The target is the glucose-specific EIICBA component of the Corynebacterium PTS system, or possibly one domain of it.

Target sequence: MSSKVQAPLAGAVIPMSEVKDEVFASGMVGAGVAVVPEATGTHTVVAPLDGTLQQVLPHAFIVLHESGAGVLVHVGIDTVELEGKGFEVHKAKGEAVRAGEPVVTIDAAAVSAAGYDLTCPVVAMQGTLGEVTSATQVNAGDTLYEVSA

Starting binder sequence: HEFFELFYSEEGKEGFRQLIWSVFMWYVDGGEDYIESFKDAVRYFKKEGVSFKDIKELFLFIIEKLFKALGIEFDPEFIEKILELFREVQ

A model of the two together, with the target as the first chain:
Amino acid sequence: MSSKVQAPLAGAVIPMSEVKDEVFASGMVGAGVAVVPEATGTHTVVAPLDGTLQQVLPHAFIVLHESGAGVLVHVGIDTVELEGKGFEVHKAKGEAVRAGEPVVTIDAAAVSAAGYDLTCPVVAMQGTLGEVTSATQVNAGDTLYEVSA
Amino acid sequence: HEFFELFYSEEGKEGFRQLIWSVFMWYVDGGEDYIESFKDAVRYFKKEGVSFKDIKELFLFIIEKLFKALGIEFDPEFIEKILELFREVQ
Repeated sequence: MSSKVQAPLAGAVIPMSEVKDEVFASGMVGAGVAVVPEATGTHTVVAPLDGTLQQVLPHAFIVLHESGAGVLVHVGIDTVELEGKGFEVHKAKGEAVRAGEPVVTIDAAAVSAAGYDLTCPVVAMQGTLGEVTSATQVNAGDTLYEVSA
Repeated sequence: HEFFELFYSEEGKEGFRQLIWSVFMWYVDGGEDYIESFKDAVRYFKKEGVSFKDIKELFLFIIEKLFKALGIEFDPEFIEKILELFREVQ
């Protein structure tokens, strides 16, 4: 049985191999795609599928689906260095979520002005990828790929 | 250089993701089932002829960078437990 993994925010879709971080680009942490949002305004980053928040950090969260699939949303590259600056957290570790529920908000203008890449890998850390979107642009809630555990 | 060719294949990447996910979940969640899943992934690479040294080095490189990206501290005692698991399946 497969689950839809939805875009957690709007932006351009790029292959994981094009992410400018060797850990994500290698695919060794997981398969998936990345979403590149506009470097202006603020963006609310939503849960990409139903599940339980296994981890919640200002710049990253992991949703564990009841099937066993695990999806990481990493908001920006190297953004752990900001120590939460430019982020607002709306959920706690252990909370149940449905796809589309807000998890974190990023001040994209501020984070970009600080010199950080806003690319957001959406990584199936656990689960096998099925069909992957051919779209090059998405809105939050659009399907990025399917995952089965 | 069979090691590098295997990791460019989807089969090898999936095996490696199982290593990473199993250890990550063991660290953050503590479930004993993840230990056996980790051992299964190591046995796969051993069966494919990959040396334990190569698996271990790549695993430590990736897990360290993943923990750094997430802001999770690299616990030396946990790393020693992981190394012990590698030795058990050797």

All structures and binding outcomes described here are computed predictions, not measurements.

## Step 1: Positions 20 and 62

The binder replacements I20->V/I62->M are predicted to weaken binding greatly. Position 20, in helix 2, grazes the target's loop residue M28 before and after, and position 62, in helix 4, still rests against it. The clearer change is at binder R17, which trades its hydrogen bond to the target's G27 backbone for bonds to M125 and Q126. These contacts do not readily explain so large a loss, and the starting design remains the incumbent, the best design so far.

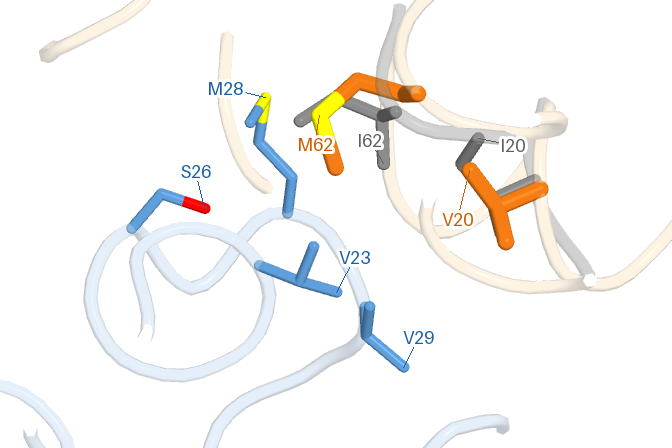
I62->M and I20->V near target V23, S26, M28 and V29, with old side chains gray, new ones orange and target residues blue. Each close-up shows one of several predicted models, with close polar atoms joined by dashes; only those that persist from model to model count as bonds in the text.

## Step 2: Positions 21 and 70

With W21->D/L70->F, computed binding goes down sharply. Binder W21, in helix 2, spreads its ring over target L64, G70, M125 and Q126, whereas aspartate reaches only M125. In helix 4, phenylalanine extends the contact of binder L70 from target L57 to Q55, A60, I62 and L72. Putting a small charged group on a largely nonpolar surface is the likelier cause, although the phenylalanine may also fit poorly. Neither is kept.

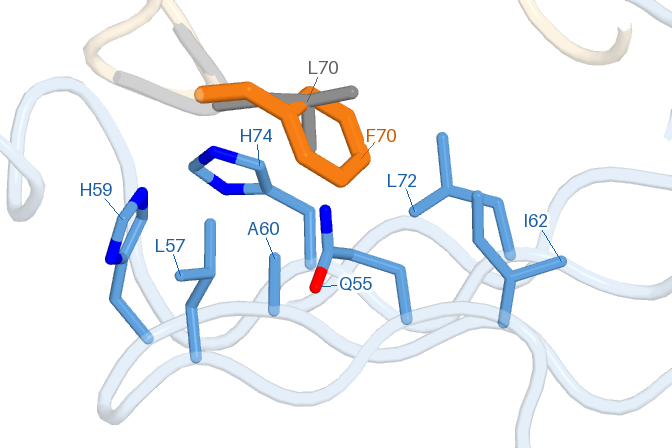
L70->F among target Q55, L57, H59, A60, I62, L72 and H74.

## Step 3: Positions 7, 17 and 24

F7->L/R17->L/F24->Q is predicted to be very harmful. Binder L7, in helix 1, preserves the contact with target M28. In helix 2, L17 lies against target V29 and G30 but cannot make arginine's hydrogen bond to the G27 backbone, and Q24 only skims target I62 and M125, which phenylalanine covers. The lost bond and the lost nonpolar cover may both matter. The incumbent stands.

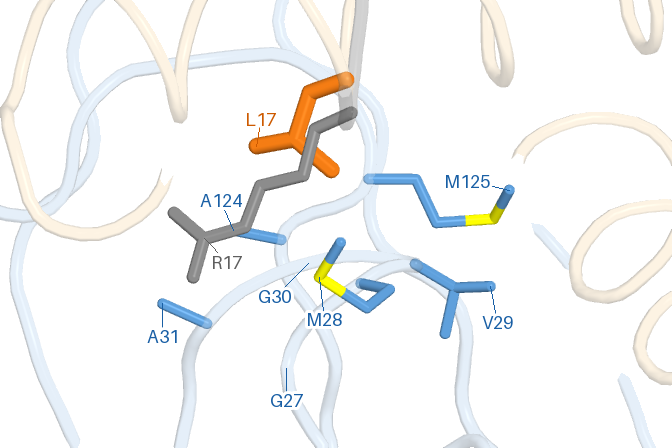
R17->L beside target G27, M28, V29, G30, A31, A124 and M125.

## Step 4: Positions 13 and 29

Predicted affinity is essentially unchanged by K13->F/D29->Q, both in helix 2. Binder K13 brushes target S26, while phenylalanine settles against target M28. Binder position 29 stays at the fringe of target Q54. Since binder F7, F16 and I62 already surround M28, another ring may have little left to bury. The pair is not adopted.

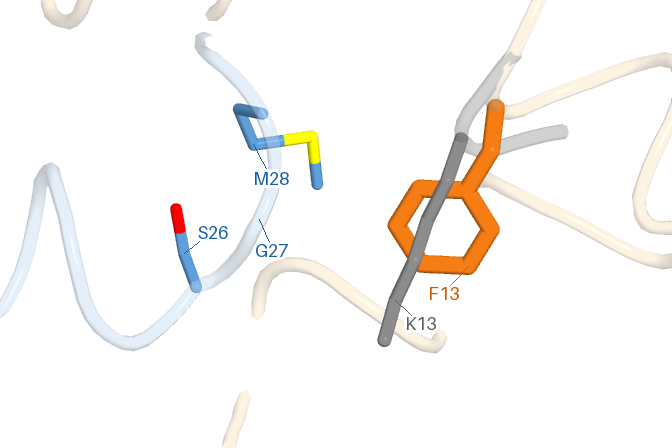
K13->F near target S26, G27 and M28.

## Step 5: Positions 13 and 28

K13->R/V28->A is predicted to be harmless, though no help. Binder R13 also reaches target M28. At binder position 28, in helix 2, alanine gives up valine's faint contacts with target Q55 and K93, and the neighboring binder D29 gains a hydrogen bond to target Q54. Valine seems to contribute little beside these polar residues. The incumbent is retained.

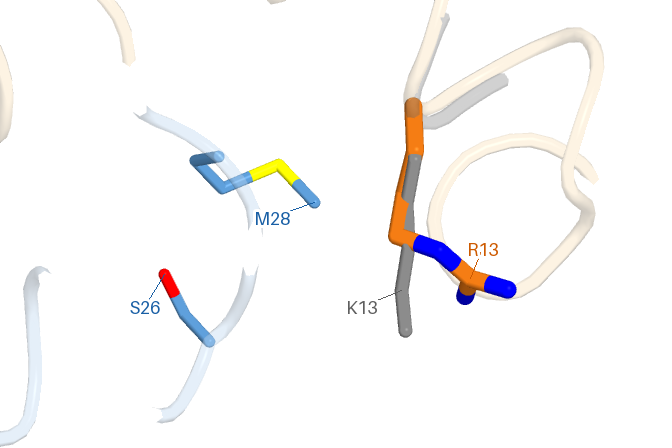
K13->R near target S26 and M28.

## Step 6: Positions 17 and 65

Predicted affinity decreases with R17->Q/K65->L. Binder Q17 leaves the target's G27 loop and hydrogen-bonds to the backbone of A124, M125 and G127. In helix 4, binder L65 keeps lysine's contact with target V23 but forfeits the salt bridge to E22. That is a possible cost, but this step cannot separate it from the change at 17, and the pair is set aside.

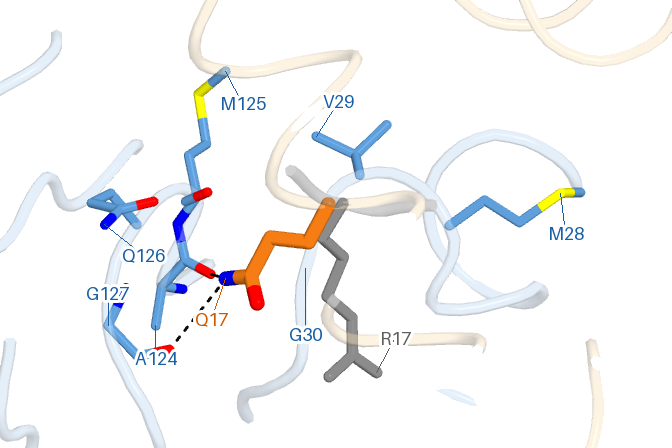
R17->Q with target M28, V29, G30, A124, M125, Q126 and G127.

## Step 7: Positions 6, 17 and 28

L6->P/R17->Q/V28->E is predicted to strengthen binding. Binder E28 turns valine's marginal contacts into hydrogen bonds with target Q54 and Q55 and a salt bridge with K93, as suits a carboxylate facing amides and a lysine. Binder Q17 again bonds to the backbone of target A124, M125 and G127, its amide serving as both donor and acceptor.

Position 6, in helix 1, has no lasting target contact, but nearby binder Y8 now meets target M28, and binder D29 bonds to target Q54. The new polar network is an appealing explanation, though no replacement is tested alone. All three enter the new incumbent.

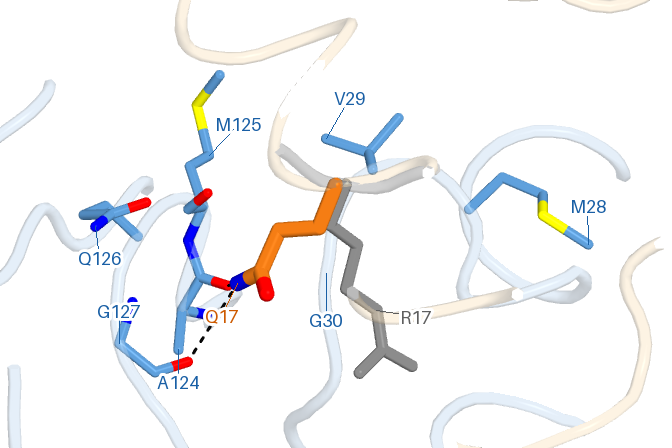
R17->Q shown against target M28, V29, G30, A124, M125, Q126 and G127.

## Step 8: Positions 1, 24 and 69

Computed binding holds level with H1->N/F24->Y/A69->S. The binder's first residue is away from the target. Binder Y24 keeps target I62 but shifts from M125 toward Q54, which loses its hydrogen bonds to binder E28 and D29. In helix 4, binder position 69 bonds to target H59 and H74 through its backbone, which serine does as well as alanine. Nothing is carried forward.

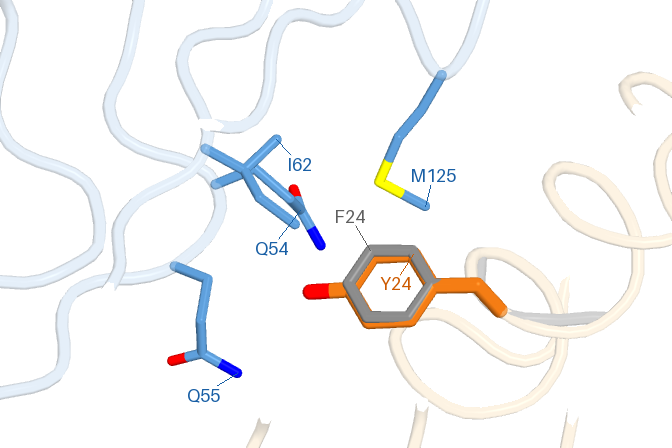
F24->Y near target Q54, Q55, I62 and M125.

## Step 9: Positions 26 and 69

W26->L/A69->S makes no appreciable difference to predicted affinity. Binder position 26, in helix 2, makes no persistent target contact with either side chain. The hydroxyl of binder S69 adds a hydrogen bond to target H74, while binder Y8 slips off target M28. Such a bond may merely replace one to water. The incumbent stays.

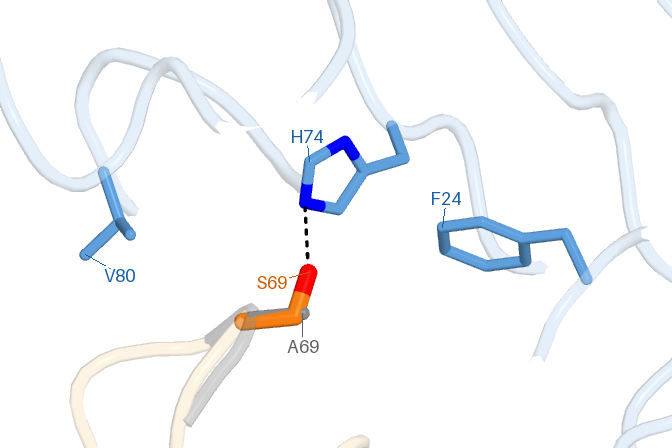
A69->S near target F24, H74 and V80.

## Step 10: Positions 4, 7 and 16

Computed binding goes down with F4->Y/F7->Y/F16->Y. In helix 1, binder position 4 loses target S26, and positions 7 and 8 both lose target M28. Binder Y16, in helix 2, still touches that methionine. The added hydroxyls may be awkward in this nonpolar cluster, loosening helix 1 from the target loop. The phenylalanines remain.

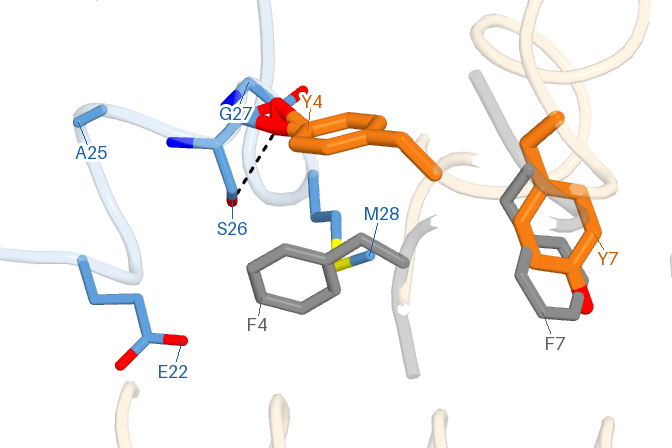
F4->Y and F7->Y near target E22, A25, S26, G27 and M28.

## Step 11: Positions 14, 28 and 62

E14->D/E28->I/I62->L is inferior to the incumbent by the score. Binder I28 leans on target Q54 and bonds to K93 through its backbone, but lacks glutamate's salt bridge and its hydrogen bonds to Q54 and Q55. Binder D14, in helix 2, loses a slight contact with target T128, and binder L62 keeps target M28. The lost carboxylate is the most visible explanation, though the other changes may contribute. The set is discarded.

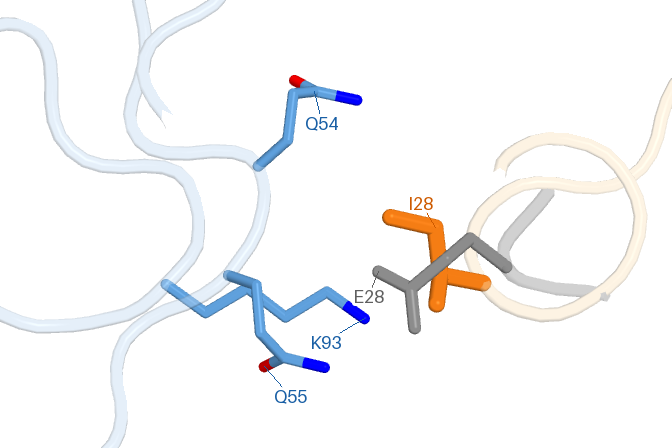
E28->I facing target Q54, Q55 and K93.

## Step 12: Positions 13, 24 and 70

Predicted affinity falls steeply with K13->M/F24->E/L70->V. The binder cannot be placed reliably, so only the old contacts offer clues. Binder position 13 has already tolerated other side chains. Glutamate at 24, however, would bring a charge against target I62 and M125, and valine at 70 is shorter and less suited to a helix than the leucine that reaches target L57. Either could be responsible, and the incumbent is unchanged.

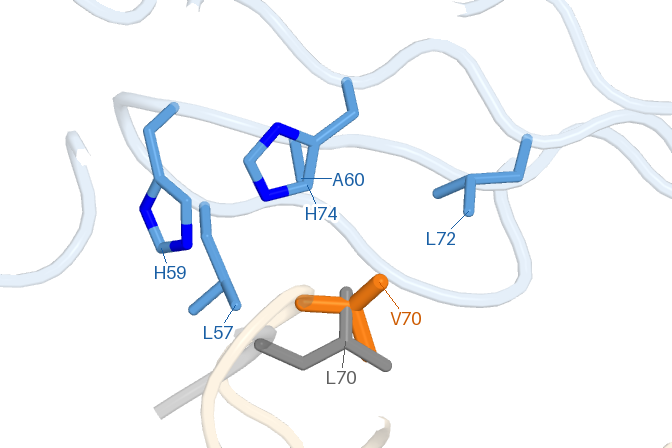
L70->V with target L57, H59, A60, L72 and H74.

## Step 13: Positions 19 and 72

L19->M/I72->L is predicted to be helpful. Binder position 19, in helix 2, has no stable target contact before or after. Binder position 72, in the loop after helix 4, gains only a glancing contact with target Q55. The contacts do not account for the gain, which might reflect packing within the binder. This design becomes the incumbent.

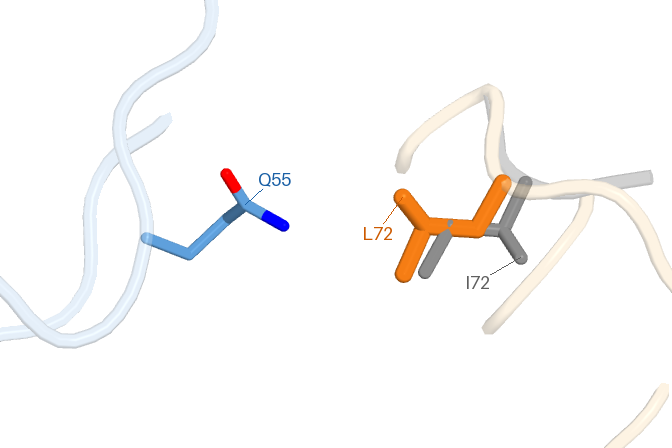
I72->L near target Q55.

## Step 14: Positions 14, 24 and 69

With E14->K/F24->Y/A69->S, predicted affinity stays about the same. Binder Y24 leaves target M125 and hydrogen-bonds to Q54 and Q55, while binder E28 and D29 lose their bonds to these glutamines. This looks like an exchange of partners with no net benefit. Binder K14 remains on the edge of target T128, and S69 keeps its backbone bonds. None is retained.

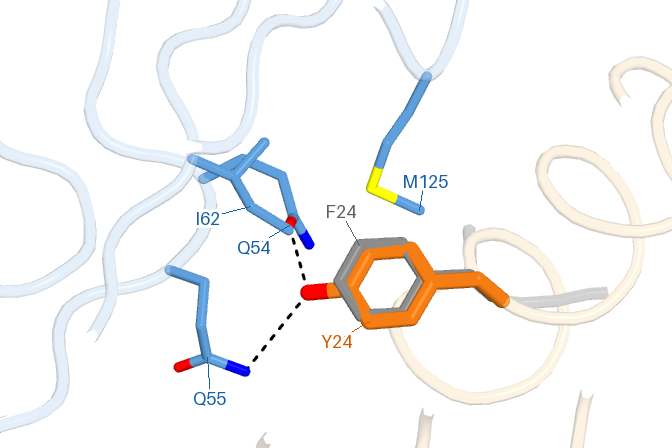
F24->Y beside target Q54, Q55, I62 and M125.

## Step 15: Positions 24 and 70

F24->L/L70->P is predicted to weaken binding severely. Binder L24 holds target M125 but not I62. Binder P70 loses both target L57 and the backbone hydrogen bond to H59, touching E83 instead. The whole binder shifts, and hydrogen bonds from its Q17 and E28 break. Proline lacks a backbone NH and may distort the end of helix 4, while the smaller side chain at 24 may add to the damage. The incumbent holds.

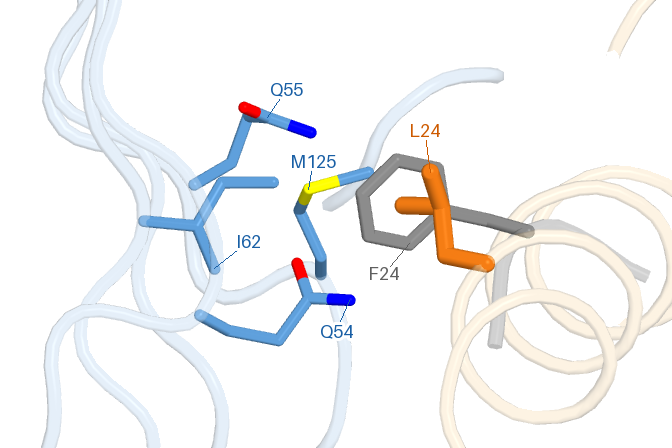
F24->L near target Q54, Q55, I62 and M125.

## Step 16: Positions 21 and 71

Computed binding drops heavily with W21->D/G71->Y, and no dependable binding arrangement emerges. In the incumbent, binder W21 covers target I62, L64, G70, M125 and Q126. A second large loss with aspartate here supports a need for nonpolar bulk, although the replacement again has company. Binder G71, just grazing target V80, lies in a loop that may not accommodate tyrosine. Both are rejected.

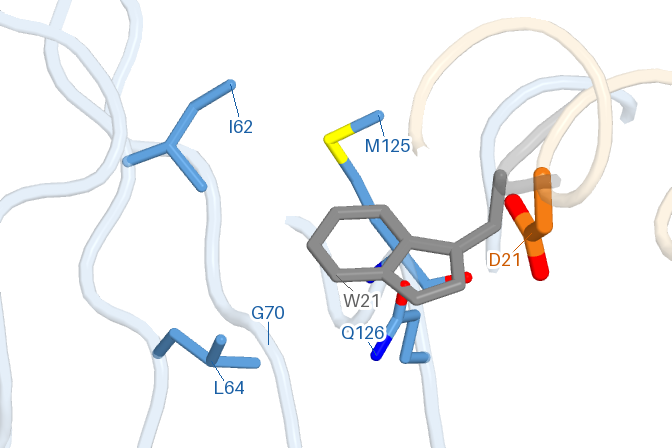
W21->D over target I62, L64, G70, M125 and Q126.

## Step 17: Positions 17, 20 and 70

The predicted effect of Q17->E/I20->T/L70->T is strongly harmful. Binder E17 keeps the bond to the target's G127 backbone but loses those to A124 and M125, plausibly because a carboxylate cannot donate to backbone carbonyls. Binder T20 no longer brushes target M125. Binder T70 only skirts target L57 and loses the backbone bond to H59. The loss cannot be assigned to one replacement, and the incumbent continues.

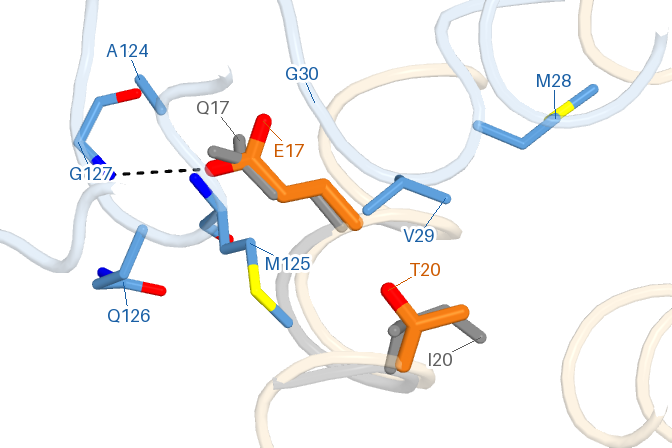
Q17->E and I20->T near target M28, V29, G30, A124, M125, Q126 and G127.

## Step 18: Positions 69 and 80

A69->S/E80->D is predicted to be neutral. Binder S69 again adds a hydrogen bond to target H74, and binder position 80, in helix 5, stays off the interface. With so little else changing, this is the clearest sign that the hydroxyl is tolerated without being useful. The pair is left out.

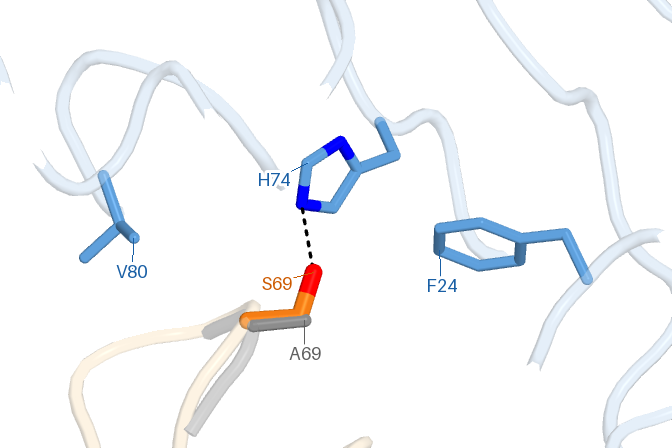
A69->S beside target F24, H74 and V80.

## Step 19: Positions 65 and 69

K65->L/A69->S leaves computed binding about where it was. Binder L65 retains target V23 and loses the salt bridge to E22, while binder S69 bonds to target H74 as before. Because serine has shown no benefit elsewhere, the salt bridge appears dispensable in this design. It is therefore an uncertain explanation for step 6, whose other replacement now belongs to the incumbent. Neither change is kept.

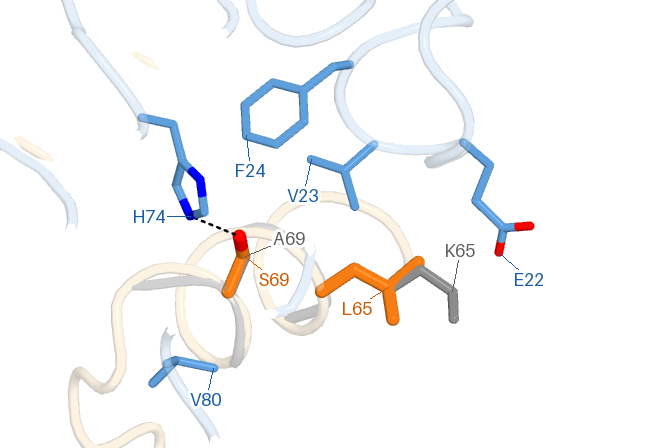
A69->S and K65->L near target E22, V23, F24, H74 and V80.

## What the target asks of a binder

The best design overall comes from step 13 and carries L6->P/R17->Q/L19->M/V28->E/I72->L. It is predicted to bind better than the starting design, with a confidently modelled interface.

Final binder sequence: HEFFEPFYSEEGKEGFQQMIWSVFMWYEDGGEDYIESFKDAVRYFKKEGVSFKDIKELFLFIIEKLFKALGLEFDPEFIEKILELFREVQ

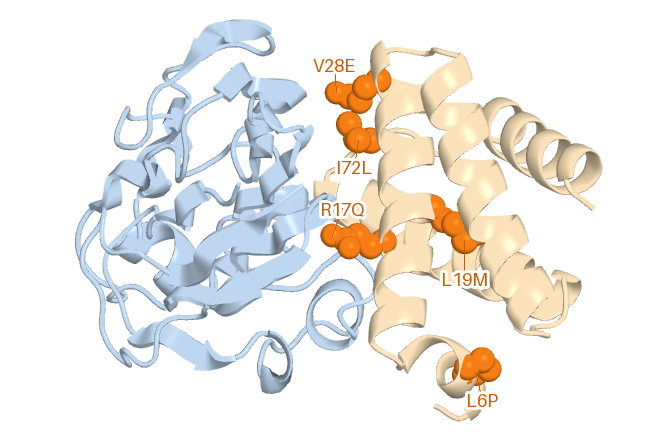
The final complex, with the target pale blue, the binder pale orange and side chains that differ from the start as orange spheres.

The predictions favor nonpolar cover in three places. Binder W21 and F24 lay aromatic rings on the target's strands around I62 and M125, with tyrosine an acceptable alternative at 24. Binder F7, Y8, F16 and I62 gather around target M28, with binder L66 against the adjacent V29. Binder L70 meets target L57, and the backbone at binder 69 and 70 engages target H59 and H74. Alanine or serine serves at 69.

Around these patches, the predictions favor well-matched polar groups: an amide at binder 17 for the backbone of target A124, M125 and G127, and a carboxylate at binder 28 for target Q54, Q55 and K93. Extra contacts from binder 13 or 69 bring no computed gain, and the salt bridge from binder K65 appears optional.

The designs with weaker predicted binding suggest avoiding aspartate at binder 21, nonaromatic residues at 24, tyrosines in place of the phenylalanines at 4, 7 and 16 together, and departures from I20, I62 or L70. Each of these was tested alongside other replacements, so the evidence is firmer for the combinations than for any single position.